The starting design is a nanobody of 125 residues, modelled against a glutaredoxin domain-containing protein from Candidatus Thiodiazotropha taylori. Its CDR2 and CDR3 loops lie against a target helix and the loop that follows it. All structures and effects on binding described here come from computation, not laboratory measurement.

Target sequence: MKKIIFLLLISYGAFQWYTASYGEHSGEQTKTPNKLIMYSLTTCGYCKQKVKQLNKENIKFTEYFIDTDKDKMDELNSKLINAGFKPQRYGTPIFDVHGVMLPNNPDMSLIKARLNKEHL

Starting nanobody, numbered sequentially rather than by an antibody scheme: EVQLVESGGGLVQPGGSLRLSCAASGFTFSSAIMAWFRQAPGKEREGVSGILTSSGSTYYADSVKGRFTISSDNAKNTVYLQMNSLRPEDTAVYYCARLDSLITIGGPGDDFDYWGKGTLVTVSS

The predicted pose of the binder on its target:
């Protein structure tokens, strides 16, 4: 029983690392134009729930973990300020849909609406 | 240790100008989010202007846009607020602040992680 729980925790950790690495390697898929970027924290429950929702709907995205990647934190800060967001704290997940910034855990309907506009 | 020291406050007549300075130490200044806040008596503290020192990207509250200019001198680790066309409504204690991130867990935050002691600006005849 305890050994089974331990193996499940190791598998969960390895899955999270693979997901983070695949999200980073999905950045290479950004050589194709106009993709969805998701900025996350490794400990964010809303972010994990959003990933499940995106995967269930077969929506491709790139995920960056800004609590472990300072360059991506700085990138996100620049994007928010350049988009006219005032300097204050914003909640994760935060999305970039072709330069349109959607902070504070936007609804799937808003994300999909922005994605459909950008495919025009 | 992070330290933020404001200077340049004082008494000025309406239509006048002041330049505030914020000398910073204890962090990597060239990749920081720096901002000016103000608080008038009996009012909530409000954001005035911000700058990302790495890119020079700036933000201005609507109430000061066109009158105030934020800038940084990365060689001197200093942020400036040039205040022109001052009005009595600009009377407040002005604070320099450093924000470690625009991102928080669990919702919008309004707290910067480091604050100066403030400098008083009085606009009066």
């Amino acid at each position: 029983m305890k050994k089974i729980i331990f193996l499940l925790l190791i598998s969960y950790g390895a899955f999270q690392w693979y997901t983070a690495s695949y999200g980073e390697h999905s950045g290479e898929q950004t050589k194709t134009p106009n993709k969805l970027i998701m900025y996350s924290l490794t400990t964010c429950g809303y972010c994990k729930q959003k990933v499940k929702q995106l995967n269930k709907e077969n929506i491709k995205f790139t995920e960056y973990f800004i609590d472990t990647d300072k360059d991506k934190m700085d990138e996100l800060n620049s994007k928010l300020i350049n988009a006219g967001f005032k300097p204050q704290r914003y909640g994760t997940p935060i999305f970039d849909v072709h330069g349109v910034m959607l902070p504070n855990n936007p609804d799937m309907s808003l994300i999909k609406a922005r994605l459909n506009k950008e495919h025009l | 240790e992070v330290q933020l020291v404001e200077s340049g406050g004082g008494l000025v007549q309406p239509g006048g100008s002041l330049r505030l300075s914020c000398a910073a130490s204890g962090f990597t200044f060239s990749s920081a989010i720096m901002a000016w806040f103000r608080q008038a008596p009996g009012k909530e503290r409000e954001g005035v202007s911000g700058i990302l020192t790495s890119s020079g990207s700036t933000y201005y509250a609507d109430s000061v846009k066109g009158r105030f200019t934020i800038s940084s001198d990365n060689a001197k680790n200093t942020v400036y607020l040039q205040m022109n066309s001052l009005r009595p409504e600009d009377t407040a204690v002005y604070y320099c602040a450093r924000l470690d991130s625009l991102i928080t867990i669990g919702g919008p935050g309004d707290d910067f992680d480091y604050w100066g002691k403030g400098t008083l600006v009085t606009v009066s005849s």

In CDR3, the binder's L102 packs against the target's N77, L80, I81 and P87, and I103 against I66, L76 and I94. The binder's L102 and T104 pair backbones with target Y90, while its D100 forms a salt bridge with target R89. In CDR2, S57 hydrogen-bonds to target N82, and Y59 rests on the target's F85, K86 and P87. Each mutant is built from, and compared with, the current lead, meaning the best design so far.

What do Y59K in CDR2 and S101D in CDR3 do together?

Prediction: Y59K/S101D is computed to be unfavorable, and the starting design stays. The mutant has no reliable placement on the target. Lysine may be a poor replacement for a ring lying across the target's F85 to P87, but the change at S101, whose backbone bonded to target R89, could also be responsible.

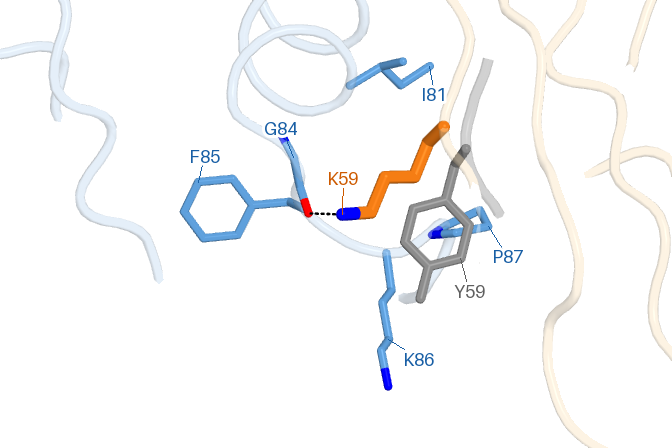
Y59K beside target I81 and G84 to P87, with the old side chain gray, the new one orange and target residues blue. Only one of the repeated predictions is pictured each time, with dashes for its possible hydrogen bonds; the discussion ignores those that don't recur across predictions.

How does G107A/D113N, both in CDR3, fare?

Prediction: It comes out behind and is dropped, with its position on the target uncertain. G107 had no consistent contact and D113 only grazed target R89, so contacts explain little. Losing glycine's flexibility or a negative charge near the arginine might matter.

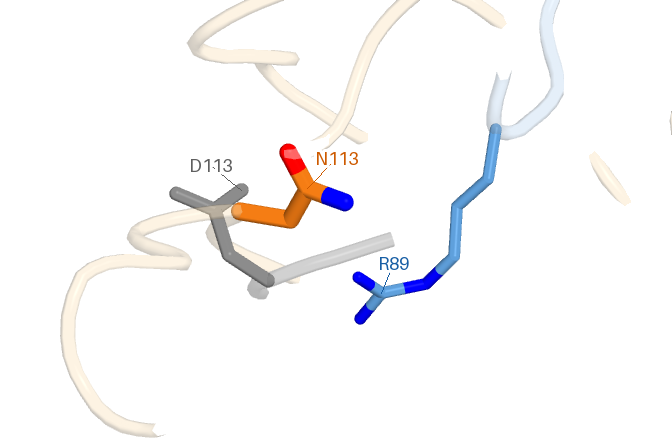
D113N beside target R89.

What happens with I105G in CDR3?

Prediction: The calculation favors it, and it becomes the current lead. The isoleucine only brushed target L41, and the glycine brushes L41 and T92. The binder also loses the S101 bond to target R89 and the L102 contact with target L80, so contacts do not account for the gain. Perhaps glycine lets the loop settle with less strain.

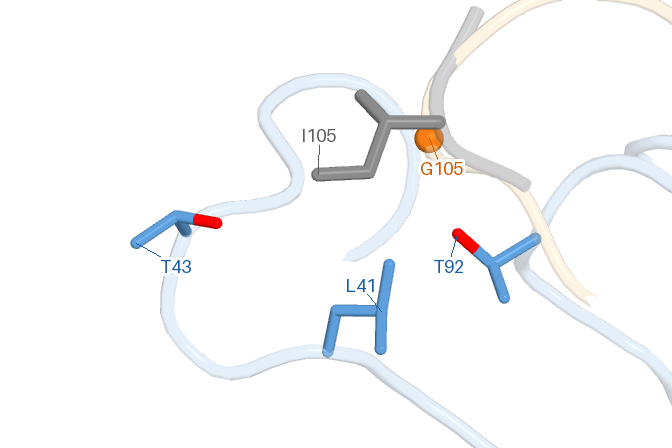
I105G with target L41, T43 and T92.

What about L52I in CDR2 with P108Y in CDR3?

Prediction: L52I/P108Y is strongly disfavored and is not kept. In the current lead, L52 lies against the target's N77, S78 and I81, and P108 against target N104. No dependable binding mode emerges for the mutant. Branching closer to the backbone could upset the fit on the helix, or a large ring replacing proline could distort CDR3.

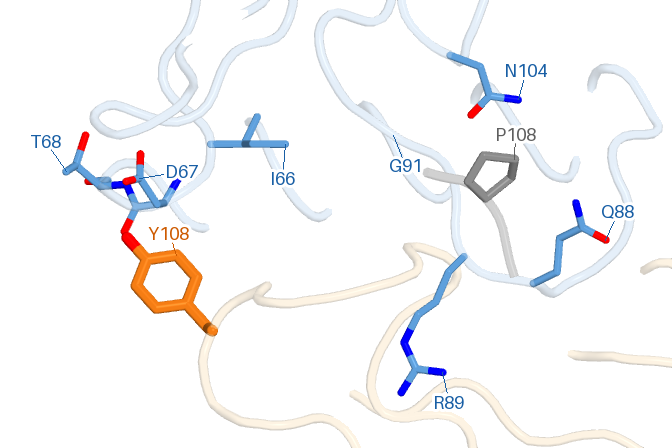
P108Y overlaid on the earlier design's pose, near target residues including R89, G91 and N104.

How does S55P/L102F, spanning CDR2 and CDR3, compare?

Prediction: It falls far behind, leaving the current lead unchanged. S55 hardly reached target S78, whereas L102 sat among the target's N77, I81 and P87 and paired with the Y90 backbone. The mutant cannot be placed with confidence. Phenylalanine may be too bulky here, though proline could also bend CDR2.

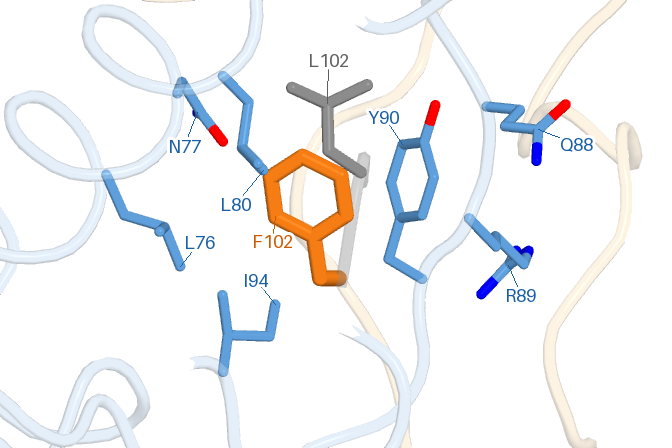
L102F among target residues including N77, L80 and Y90.

What follows from S57N in CDR2 and G106T in CDR3?

Prediction: S57N/G106T is predicted to be harmful and is set aside. N57 keeps the hydrogen bond to target N82 but loses the packing on I81. T106 reaches the target's I66 and M73, while the binder's L99 shifts from target Q88 and R89 to P87, and L102 leaves target N77. The added contacts seem not to repay this rearrangement.

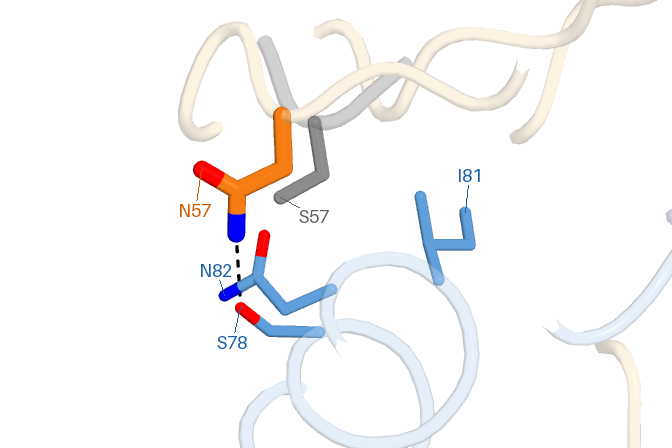
S57N with target S78, I81 and N82.

Where does G50Y in CDR2 with P108F in CDR3 land?

Prediction: G50Y/P108F lands far behind and is discarded, with no trustworthy model of the complex. G50 lay just within reach of target P87, where a tyrosine may lack room. The proline against target N104 is also gone, so the cause is unresolved.

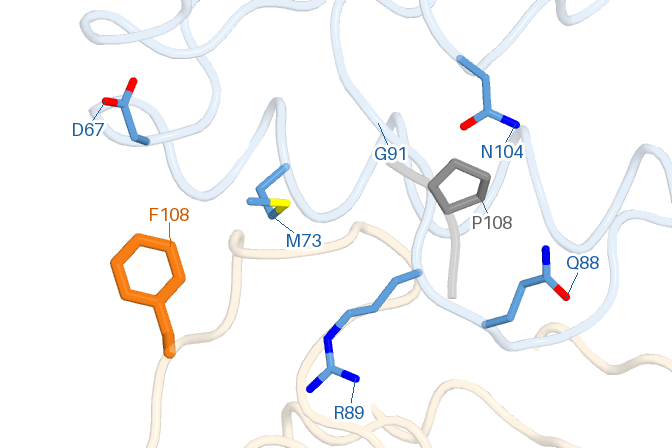
P108F overlaid on the earlier design's pose, near target residues including R89, G91 and N104.

What is the effect of S31L in CDR1 with Y59D in CDR2?

Prediction: S31L/Y59D is computed to be highly unfavorable and is not carried forward. S31 only skimmed target K70, but Y59 covered the target's G84 through P87. Both mutants that trade this ring for a charge lose a clear binding mode, which suggests that its broad packing matters, although each has a second substitution.

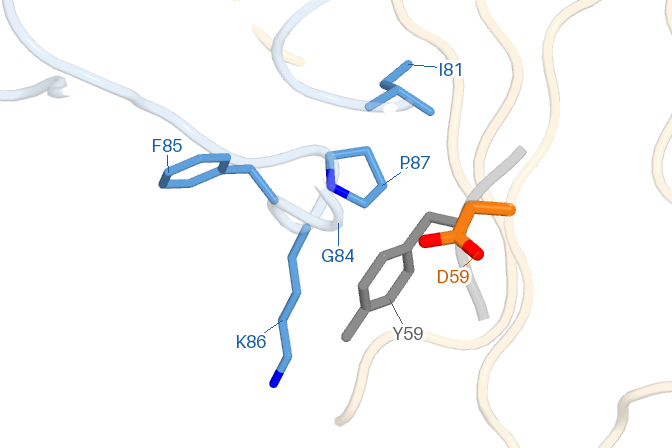
Y59D beside target I81 and G84 to P87.

What does G109L in CDR3 do?

Prediction: The calculation strongly disfavors it, so the current lead stands. G109 formed a backbone-to-backbone hydrogen bond with target R89, and with leucine the placement becomes uncertain. A greasy side chain may be a poor neighbor for this charged residue.

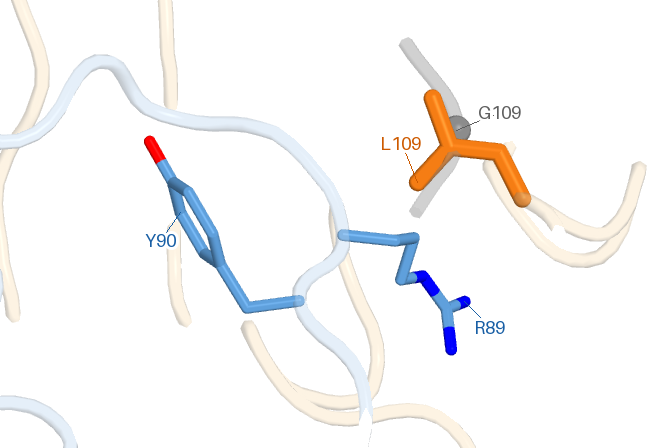
G109L beside target R89 and Y90.

How do the CDR3 substitutions L99F/G105F turn out?

Prediction: They are predicted to be very harmful and are dropped. F99 packs on target P87 in place of Q88 and R89, and F105 reaches the target's L41, D67 and M73. Meanwhile, the binder's S57, I103 and T104 lose their packing on target I81, M73 and R89, respectively. The rings appear to gain contacts by displacing others, consistent with the earlier benefit of glycine at 105.

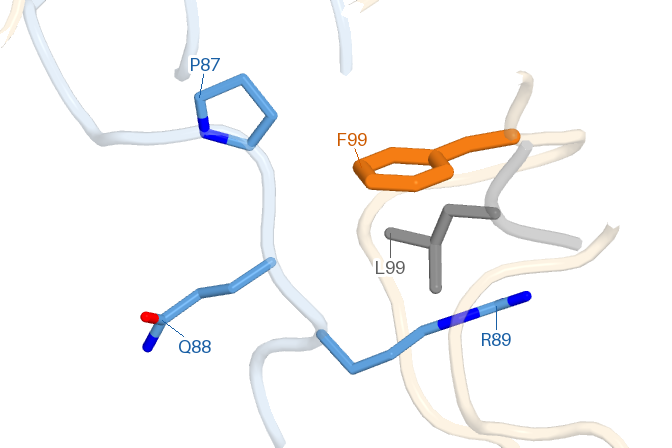
L99F with target P87, Q88 and R89.

What comes of S57D in CDR2 with F112Y in CDR3?

Prediction: S57D/F112Y comes out ahead and joins I105G in the current lead. D57 keeps the contacts with target I81 and N82 and adds a hydrogen bond to S78, as a carboxylate can accept bonds through both oxygens. Y112 still packs on target P87 and now bonds to its backbone, presumably through the new hydroxyl. Either or both may supply the gain.

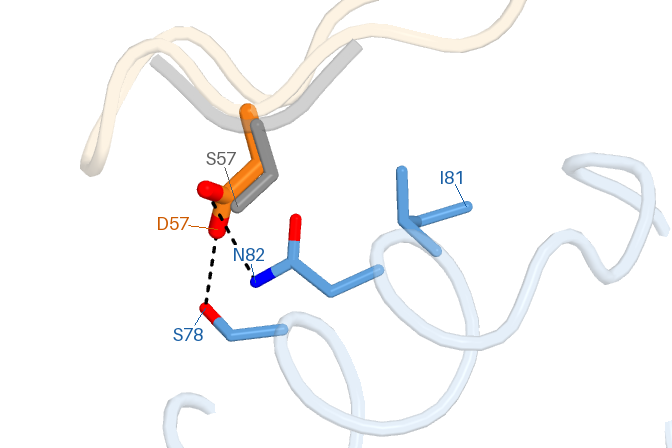
S57D with target S78, I81 and N82.

And S55Y in CDR2 with T104H in CDR3?

Prediction: S55Y/T104H is heavily disfavored and is not adopted. Y55 gains packing on the target's D74, E75 and S78. H104, however, loses threonine's packing on target R89 and its backbone pairing with Y90, and only grazes L41 and T92. That pairing probably matters more than extra coverage of the helix.

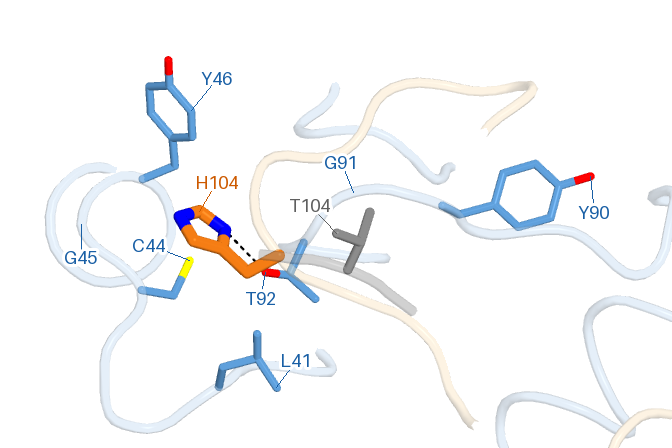
T104H among target residues including L41, Y90 and T92.

What happens when D57S in CDR2 accompanies P108F in CDR3?

Prediction: D57S/P108F is computed to be unfavorable, so D57 and P108 stay. Serine gives up the bond to target S78, although the binder's S55 picks one up. F108 leaves target N104 and makes only faint contact with R89 and Y90. The two costs cannot be separated.

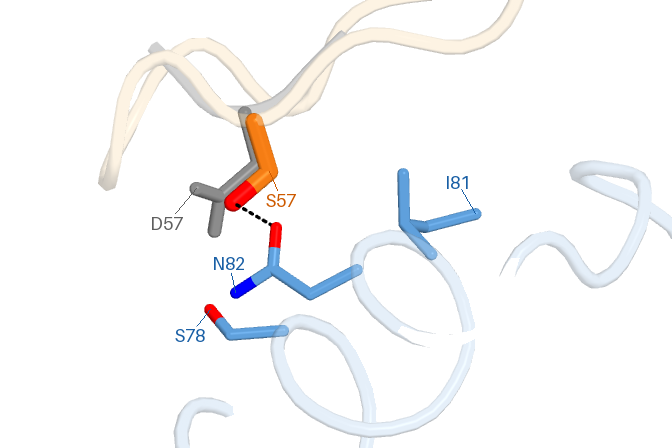
D57S with target S78, I81 and N82.

How does the CDR3 pair I103F/G109D perform?

Prediction: It is predicted to be helpful, and both substitutions enter the current lead. F103 keeps the target's I66 and M73 and exchanges L76 for L41, a hydrophobic patch suited to a ring. D109 retains the backbone bond with target R89 and adds packing and a salt bridge, offering a complementary charge that leucine could not. The binder's T104 also gains hydrogen bonds with target T92. Neither substitution can be credited alone.

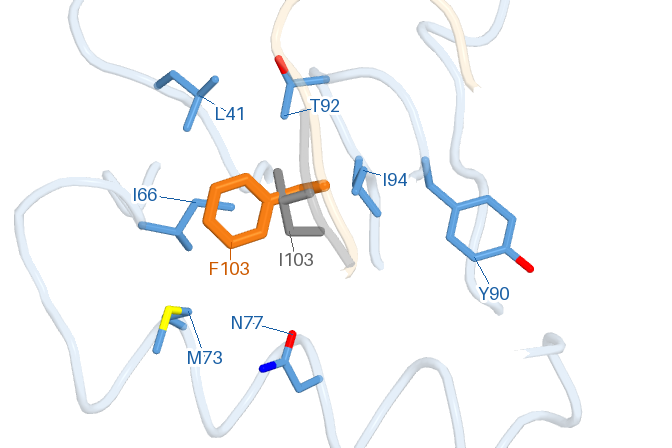
I103F among target residues including L41, I66 and M73.

What does L102F/P108Q do in CDR3?

Prediction: It comes out far behind and is discarded, with no well-defined complex. L102 had nestled among the target's N77, I81, P87 and Q88, and P108 had touched target N104. Both mutants containing L102F do badly, hinting at a leucine-sized space, but every replacement of P108 also appears in a losing mutant.

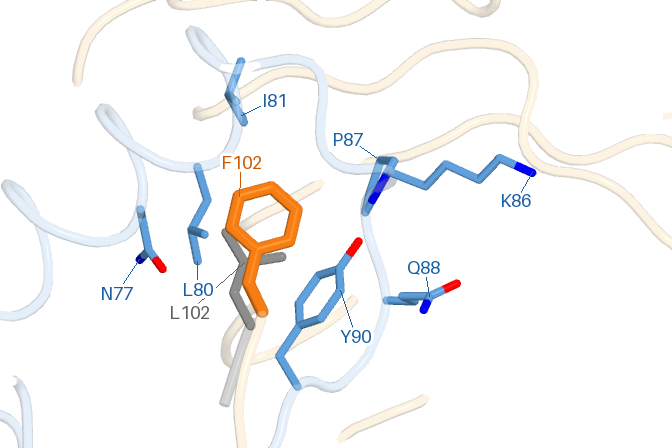
L102F among target residues including N77, I81, P87 and Q88.

What is the result of L99W/S101D in CDR3?

Prediction: The calculation strongly disfavors it, and the current lead is retained. L99 packed on the target's Q88 and R89, which S101 only brushed. The mutant's placement is unreliable. Tryptophan may crowd this loop, though S101D has also featured in an earlier loss.

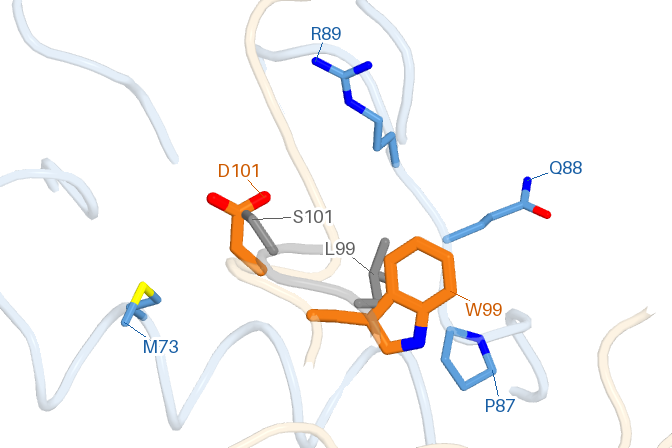
L99W and S101D with target M73, P87, Q88 and R89.

The best design overall carries S57D/I103F/I105G/G109D/F112Y. It comes out far ahead of the start in the prediction, with a confidently modelled interface.

Final sequence: EVQLVESGGGLVQPGGSLRLSCAASGFTFSSAIMAWFRQAPGKEREGVSGILTSSGDTYYADSVKGRFTISSDNAKNTVYLQMNSLRPEDTAVYYCARLDSLFTGGGPDDDYDYWGKGTLVTVSS

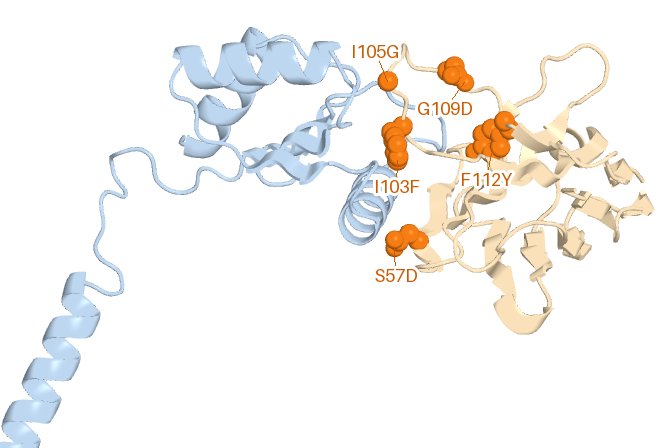
The final complex, with the target pale blue, the binder pale orange and side chains that differ from the start as orange spheres.

Against this target, the predictions favor a CDR3 that pairs its backbone with the target's R89, Y90 and T92, using binder positions 102, 104 and 109. They favor leucine at 102 between target I81 and P87, phenylalanine at 103 on the L41, I66 and M73 patch, threonine at 104 and glycine at 105. Aspartates at binder positions 109 and 113 complement target R89, while aspartate at 57 bonds to target S78 and N82. Tyrosines at 59 and 112 cover the target loop around P87.

The predictions argue against leucine at binder position 109. More tentatively, since these substitutions came in pairs, they disfavor rings at 99, 102, 104 and 105, a charge at 59, aspartate at 101 and replacing P108. Added bulk appears to be a poor trade when it disturbs the backbone pairing or existing packing.